# A minibinder against a bacterial MazF family protein

The starting design was a 69-residue minibinder that laid its third strand alongside a strand of its target, a bacterial MazF family transcriptional regulator. All structures and binding effects described here were predicted by computation, and none was measured in the laboratory.

Target: MMMKENYATSFRSLQKVSSQNFGIPRRTKCGMSIYRQRDIVLVPFPFSDLSIQKVRPVLILSNDAYNQQSSDIVVCGLTTNLRPAPYSIIVDVADVEQPGTLRHKSRIKVDTIASLEQSIIVKQIARLKLSVFRKIVTKIGDLVKTP

Starting binder: MIRYSQEASERDRRIAERAAREIEREYGVSLSDITVVDVDHLEKEGLPYVVFHFRFGGMSAYYIHRLDQ

This is the structural model for those sequences.
Amino acid sequence: MMMKENYATSFRSLQKVSSQNFGIPRRTKCGMSIYRQRDIVLVPFPFSDLSIQKVRPVLILSNDAYNQQSSDIVVCGLTTNLRPAPYSIIVDVADVEQPGTLRHKSRIKVDTIASLEQSIIVKQIARLKLSVFRKIVTKIGDLVKTP
Amino acid sequence: MIRYSQEASERDRRIAERAAREIEREYGVSLSDITVVDVDHLEKEGLPYVVFHFRFGGMSAYYIHRLDQ
């Protein structure tokens, strides 16, 4: 709850540094959001105040209808810290459709869910295969299930 | 000195070195163990940026810088 409001406010303060179409018209074509469920995208790290800023990968969880109707997206984080943890999934090159610069193992932290303004997205770096994303959906169900 | 897996301009190398010092400080790694594996120039709202992807050990970090600053 608090993360949603504070997170969005923090990212807005960084928006001036990284809010632009990335050489490919991504948001203005056809009036539709270009960010889709299962995209792995880079977003600013909220506590960087240096002229060079750390950005980090996140996985888009929200479905395409939501992304087209909202200024926000719902995401969860990725890390290269592969230490096993509950509510996470380790993914490798074979698990992504576009393995560009994401050509290494990562751990998807399903429990680090946040809502972010779409305008802060720097670029897409990969997209998780559907079969793997279904495992993410199962983990979300496990995370929020009632006794 | 940090390593590069692709060609990078002198300007990009200077910027990458600043980010690498942040990585050295944060993760306790030597600069010689840090590799720039991608340098991507892009525009956002008409402003030029560069995005770096670093690898060091089994880890990654990404940094962005606005080129007209």
């Amino acid at each position: 709850m608090m993360m949603k409001e504070n997170y969005a406010t923090s990212f807005r303060s960084l928006q001036k540094v990284s809010s632009q179409n990335f050489g490919i018209p991504r948001r203005t074509k056809c009036g539709m959001s270009i960010y889709r469920q299962r995209d792995i995208v880079l977003v600013p790290f909220p506590f960087s105040d240096l002229s060079i800023q750390k950005v980090r990968p996140v996985l888009i969880l929200s479905n395409d209808a939501y992304n087209q109707q909202s200024s926000d997206i719902v995401v969860c984080g990725l890390t290269t810290n592969l230490r096993p943890a509950p509510y996470s999934i380790i993914v490798d090159v074979a698990d992504v459709e576009q393995p560009g610069t994401l050509r290494h193992k990562s751990r998807i932290k399903v429990d680090t869910i946040a809502s972010l303004e779409q305008s802060i997205i720097v670029k897409q770096i990969a997209r998780l295969k559907l079969s793997v994303f279904r495992k993410i959906v199962t983990k979300i169900g496990d995370l929020v299930k009632t006794p | 000195m940090i390593r590069y897996s692709q060609e990078a301009s002198e300007r990009d190398r200077r910027i990458a070195e600043r980010a690498a010092r942040e990585i050295e400080r944060e993760y306790g790694v030597s600069l010689s163990d840090i590799t720039v594996v991608d340098v991507d120039h892009l525009e956002k709202e008409g402003l030029p940026y560069v995005v770096f992807h670093f690898r060091f050990g089994g880890m990654s970090a990404y940094y962005i810088h606005r080129l007209d600053q």

Binder Y62 and I64 made backbone hydrogen bonds with target V55 and Q53, while binder Y63 and H65 packed nearby. The first helix met target S51, I52 and K54. On the flanks, the binder's first strand reached target S119, I121 and K123, and binder R55, M59 and S60 met the target loops carrying T80 and H104. Each mutant was built on and compared with the template, the best design so far.

## The helix and the paired strand

The first mutant combined R18→Y and L42→Y in the binder. R18 had hydrogen-bonded to target S51, and the leucine had grazed target K123. Computed binding went down. Y18 packed against target I52 and Y42 against target V122, and binder Y62 gained a hydrogen bond to the target's T101 backbone. These gains may not have repaid the lost bond to S51.

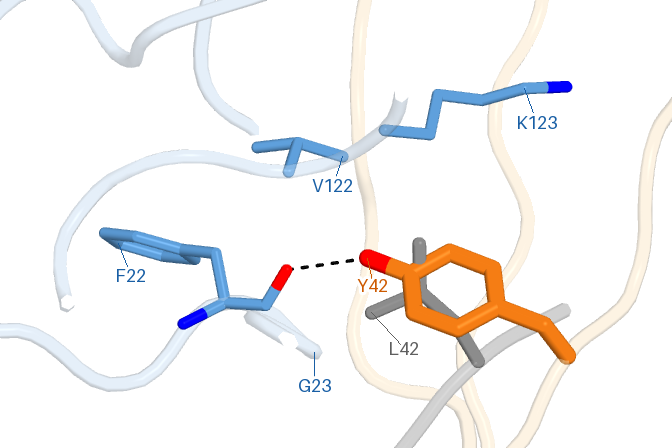
Binder L42→Y beside target V122 and K123, with the old side chain gray, the new one orange and target residues blue. Each close-up shows one of several predicted models, with close polar atoms joined by dashes; a bond that most other predictions lack is treated as absent in the text.

R18→H and Y27→V replaced the helix residues that hydrogen-bonded to target S51 and K54. This mutant ranked lower and could not be placed reliably. Both replacements were shorter and plausibly fell short of those partners.

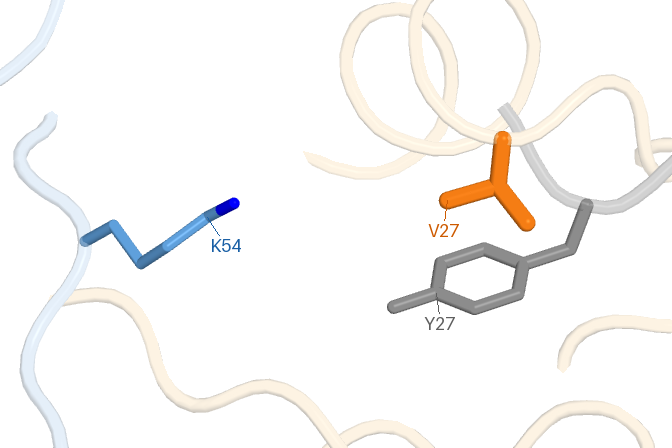
Binder Y27→V near target K54.

E43→P, at a position without steady target contact, came with Y62→I, whose original ring lay against target L42, V55, P57 and I125. The calculation strongly disfavored the pair, and no dependable binding mode emerged. Isoleucine probably could not cover that hydrophobic patch, although proline could also have disrupted the binder's first strand.

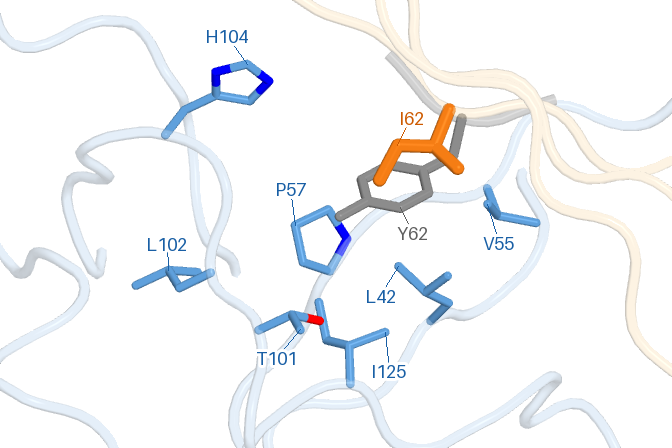
Binder Y62→I among target L42, V55, P57 and I125.

## The first strand and the H104 loop

K44→E, made alone, replaced a lysine that hydrogen-bonded to the backbone of target S119 and I121. It was predicted to be deleterious, and the binder's position became uncertain. A likely reason is that lysine can donate hydrogen bonds to backbone carbonyls, whereas glutamate cannot.

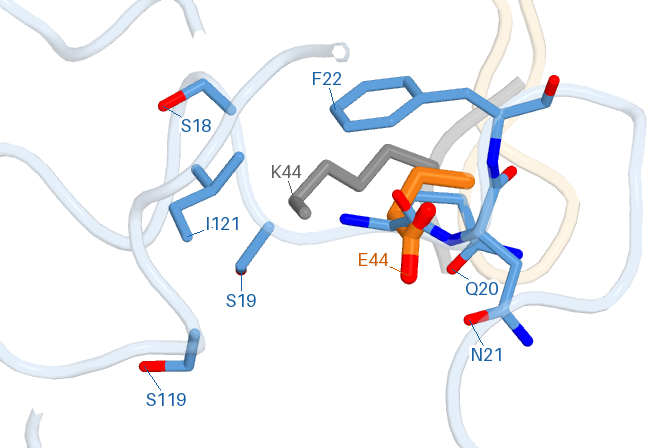
Binder K44→E, laid onto the template's pose, near target S119 and I121.

Next door, E45→Q altered a loop residue with no consistent partner. The effect was predicted to be neutral. Q45 touched target I24, but this apparently added little, and the template was kept.

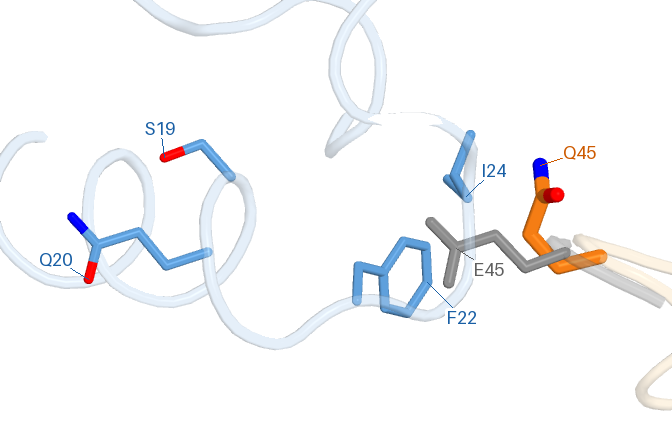
Binder E45→Q near target F22 and I24.

H53→Q was paired with S60→G. Binder H53 had brushed target T101 and H104, while S60 hydrogen-bonded to H104 and, through its backbone, to target T80. The ranking hardly moved. The new glutamine packed against target R103 and hydrogen-bonded to H104, and binder V37 also reached R103. However, G60 kept only glancing contacts and binder R55 left H104, so gains and losses may have cancelled.

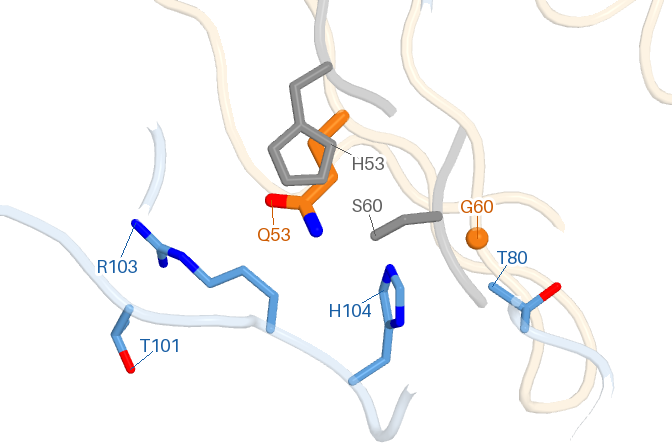
Binder H53→Q and S60→G with target T80, T101, R103 and H104.

## Side chains along the paired strand

K44→L replaced the lysine at target S119 and I121, while I64→Y enlarged a residue resting on target Q53, V55 and V122. The modelled interaction got weaker. The binder shifted, with L44 against V122 and Y64 keeping the isoleucine's contacts while adding target P44. The extra packing seemed insufficient to offset the lost hydrogen bonds or the displacement.

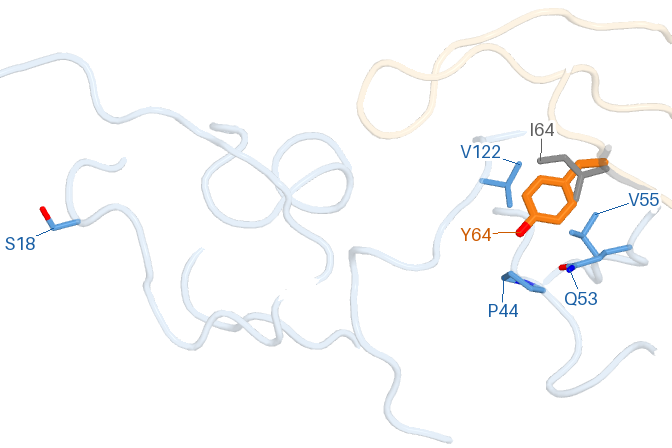
Binder I64→Y against target P44, Q53, V55 and V122.

E43→S and Y63→Q followed. E43 had no steady partner, but Y63 lay across target I52, Q53 and K54. Computed binding fell sharply, and the complex had no reliable arrangement. Loss of the ring's broad packing surface was the likelier cause.

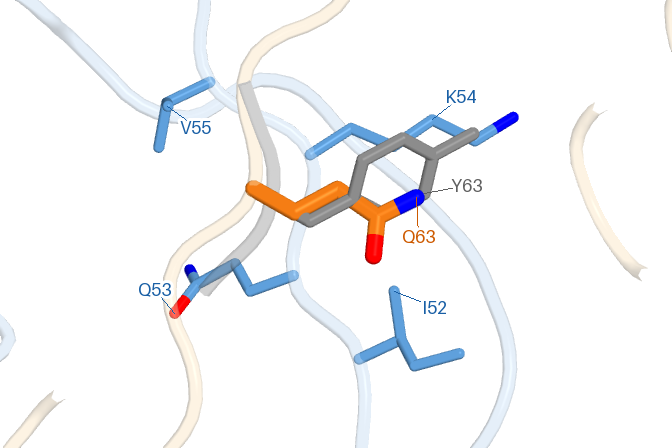
Binder Y63→Q over target I52, Q53, K54 and V55.

Y63→S changed the same tyrosine, this time alongside E22→K in the helix, where the glutamate had skimmed target L50. The mutant ranked far lower, with its placement unresolved. Serine presumably offered too little surface to replace the ring, though the charge reversal may have contributed.

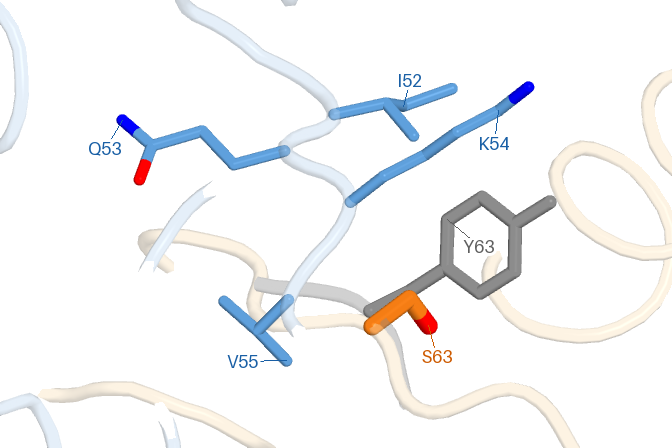
Binder Y63→S over target I52, Q53, K54 and V55.

## The T80 loop and the other flank

M59→R and S60→G changed a methionine packed against target T80 and the serine bonded to target T80 and H104. The calculation favored this mutant, which became the template. In a shifted pose, R59 hydrogen-bonded to T80 and packed against it and target N81, while G60 kept the backbone bond to T80. Binder H53 now engaged target R103 and H104. Arginine's long, polar side chain plausibly suited this polar loop, and glycine may have eased the shift, but neither change was tested alone.

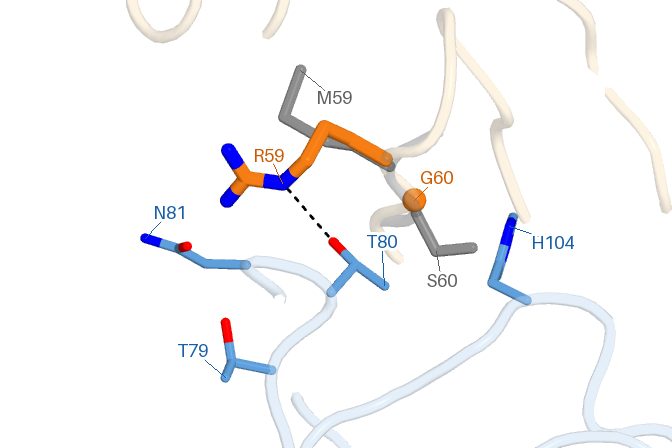
Binder M59→R and S60→G beside target T80, N81 and H104.

R59→Q then replaced that arginine at T80 and N81, together with K44→N. In this template, K44 packed against target P25 and V122 and bonded to the target's I121 backbone. The modelled interaction became much weaker. N44 lay against target G23 and I24 instead, and Q59 only grazed T80, suggesting that both side chains were too short for the former bonds.

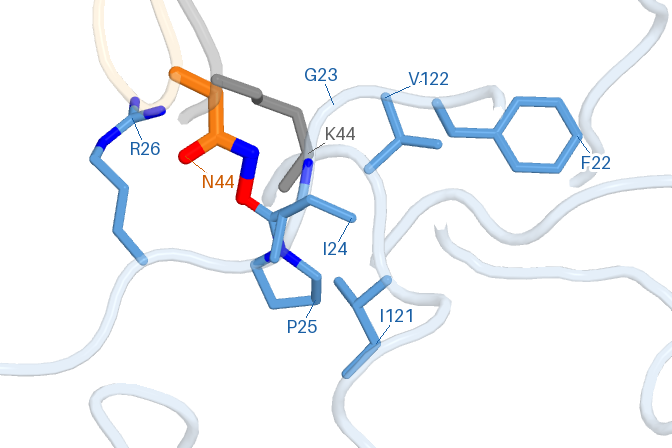
Binder K44→N near target G23, I24, P25, I121 and V122.

D38→Y changed an aspartate salt-bridged to target R103, and L47→R a residue with no persistent contact. Together they were predicted to be deleterious. Y38 merely brushed target K123 and R47 found no steady partner, so the missing salt bridge was the simplest explanation.

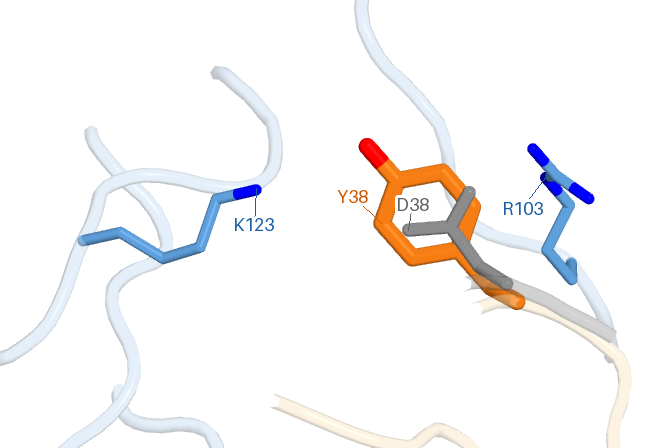
Binder D38→Y with target R103 and K123.

K44→Y revisited the lysine at target P25, I121 and V122, while G58→R changed a loop glycine in light contact with target T80. Computed binding dropped steeply, leaving no trustworthy pose. Tyrosine may have fitted the lysine's site poorly, or the loop may have needed glycine's flexibility.

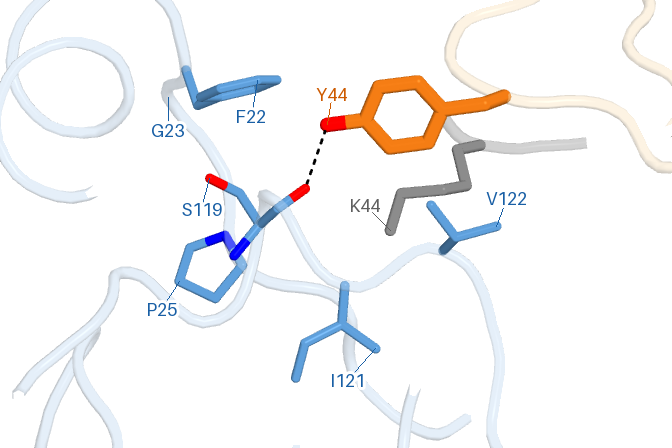
Binder K44→Y near target P25, S119, I121 and V122.

D40→Y and Y63→L replaced the salt-bridge partner of target K123 and the ring over target I52, Q53 and K54. The calculation heavily disfavored them and gave no clear placement. Hydrophobicity alone may not have sufficed at position 63, but removing the aspartate confounded that reading.

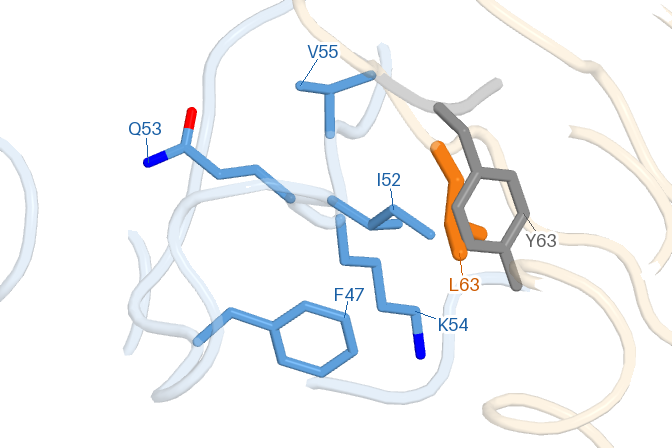
Binder Y63→L near target F47, I52, Q53 and K54.

## Around target R103 and H104

R55→S was a single change to a binder arginine that packed against target H104. Computed binding rose substantially, and the mutant became the template. S55 hydrogen-bonded to H104, as did the backbone of binder R59, while binder H53 lost its own bond there. Binder V37 gained packing against target R103. The small serine probably let the loop settle closer, and removing a positive charge near R103 may also have helped.

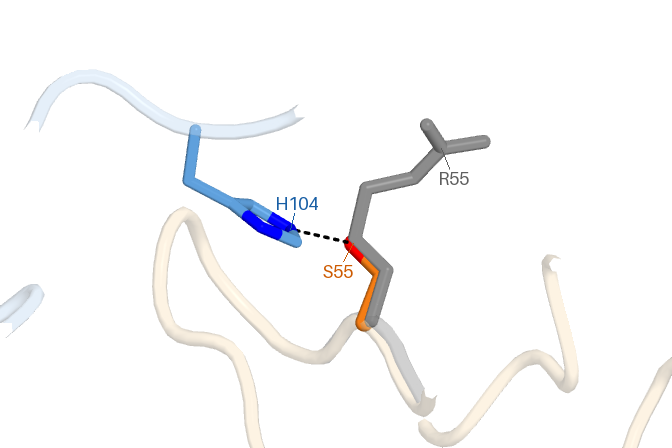
Binder R55→S beside target H104.

E45→D and H53→E came next. Binder E45 now rested against target G23, and H53 against target R103 and H104. The pair ranked higher and was carried forward. E53 packed against R103 and formed a salt bridge with it, whereas D45 had no steady contact. Binder R59 gained a hydrogen bond to the target's T80 backbone, and binder V37 lost a backbone bond to R103. The new charge pair was a plausible explanation, although the two changes were not separated.

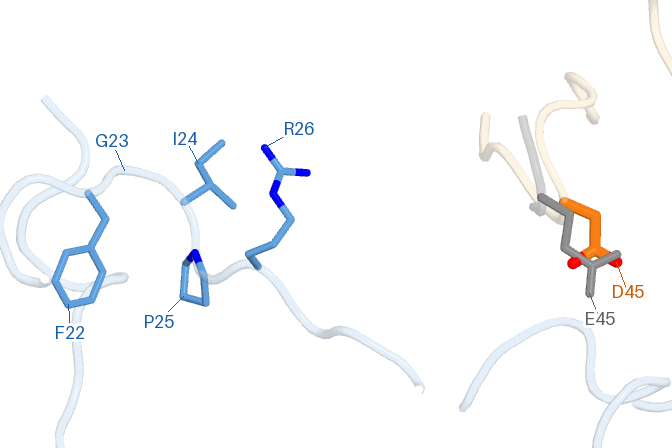
Binder E45→D near target G23, I24, P25 and R26.

## Back at the paired strand

A61→S changed a residue that skimmed target K54, and I64→V trimmed the side chain lying on target Q53, V55 and V122. Computed binding was essentially unchanged, so the template stayed. V64 kept the backbone bond to Q53 but packed only against V55, and binder H65 lost its packing against target I52. New contacts may have compensated: binder D38 formed a salt bridge with target R103, and binder V51 met target K123.

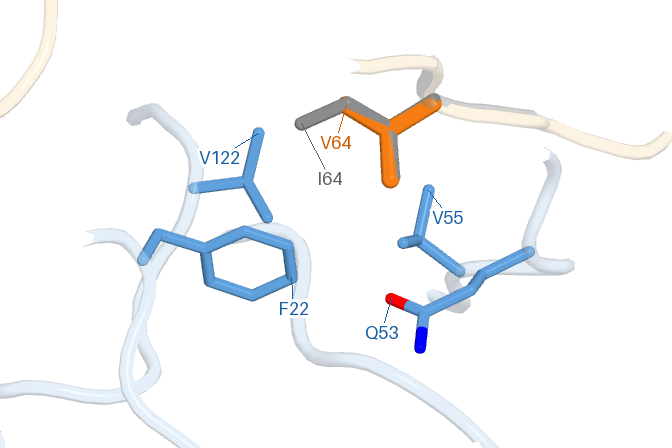
Binder I64→V, with the old binder laid onto the new pose, near target Q53, V55 and V122.

## The whole interface

The best design carried E45→D, H53→E, R55→S, M59→R and S60→G. It ranked far higher than the start, and its interface was predicted with confidence.

Final binder: MIRYSQEASERDRRIAERAAREIEREYGVSLSDITVVDVDHLEKDGLPYVVFEFSFGGRGAYYIHRLDQ

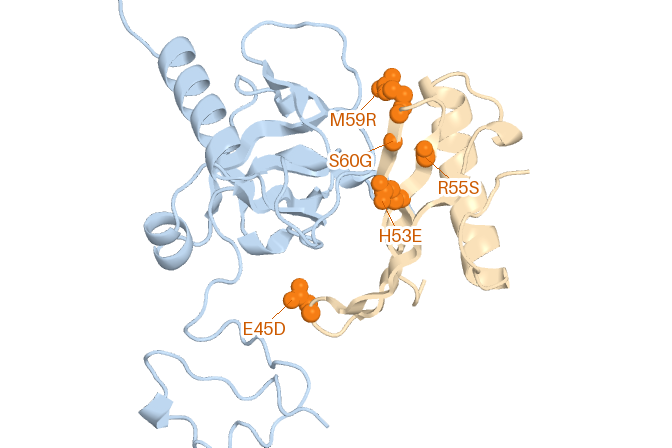
The final complex, with the target pale blue, the binder pale orange and side chains that differ from the start as orange spheres.

The predictions favored a binder strand paired with target Q53 to V55, carrying tyrosines at 62 and 63 and a branched hydrophobic residue at 64. Around it, the favored design kept long polar helix residues, R18, E26 and Y27, toward target S51 and K54, along with K44 as a donor to the target backbone. Acidic side chains at binder 40 and 53 met target K123 and R103. A small serine at binder 55, facing target H104, gave the clearest predicted gain from a single change, while arginine at 59 with glycine at 60 suited the target's T80 loop.

The calculation argued against replacing K44 or either central tyrosine, giving up the helix's hydrogen bonds, or trading salt-bridging aspartates for aromatic rings. Apart from K44→E, those warnings came from paired changes, so each position's share remained uncertain.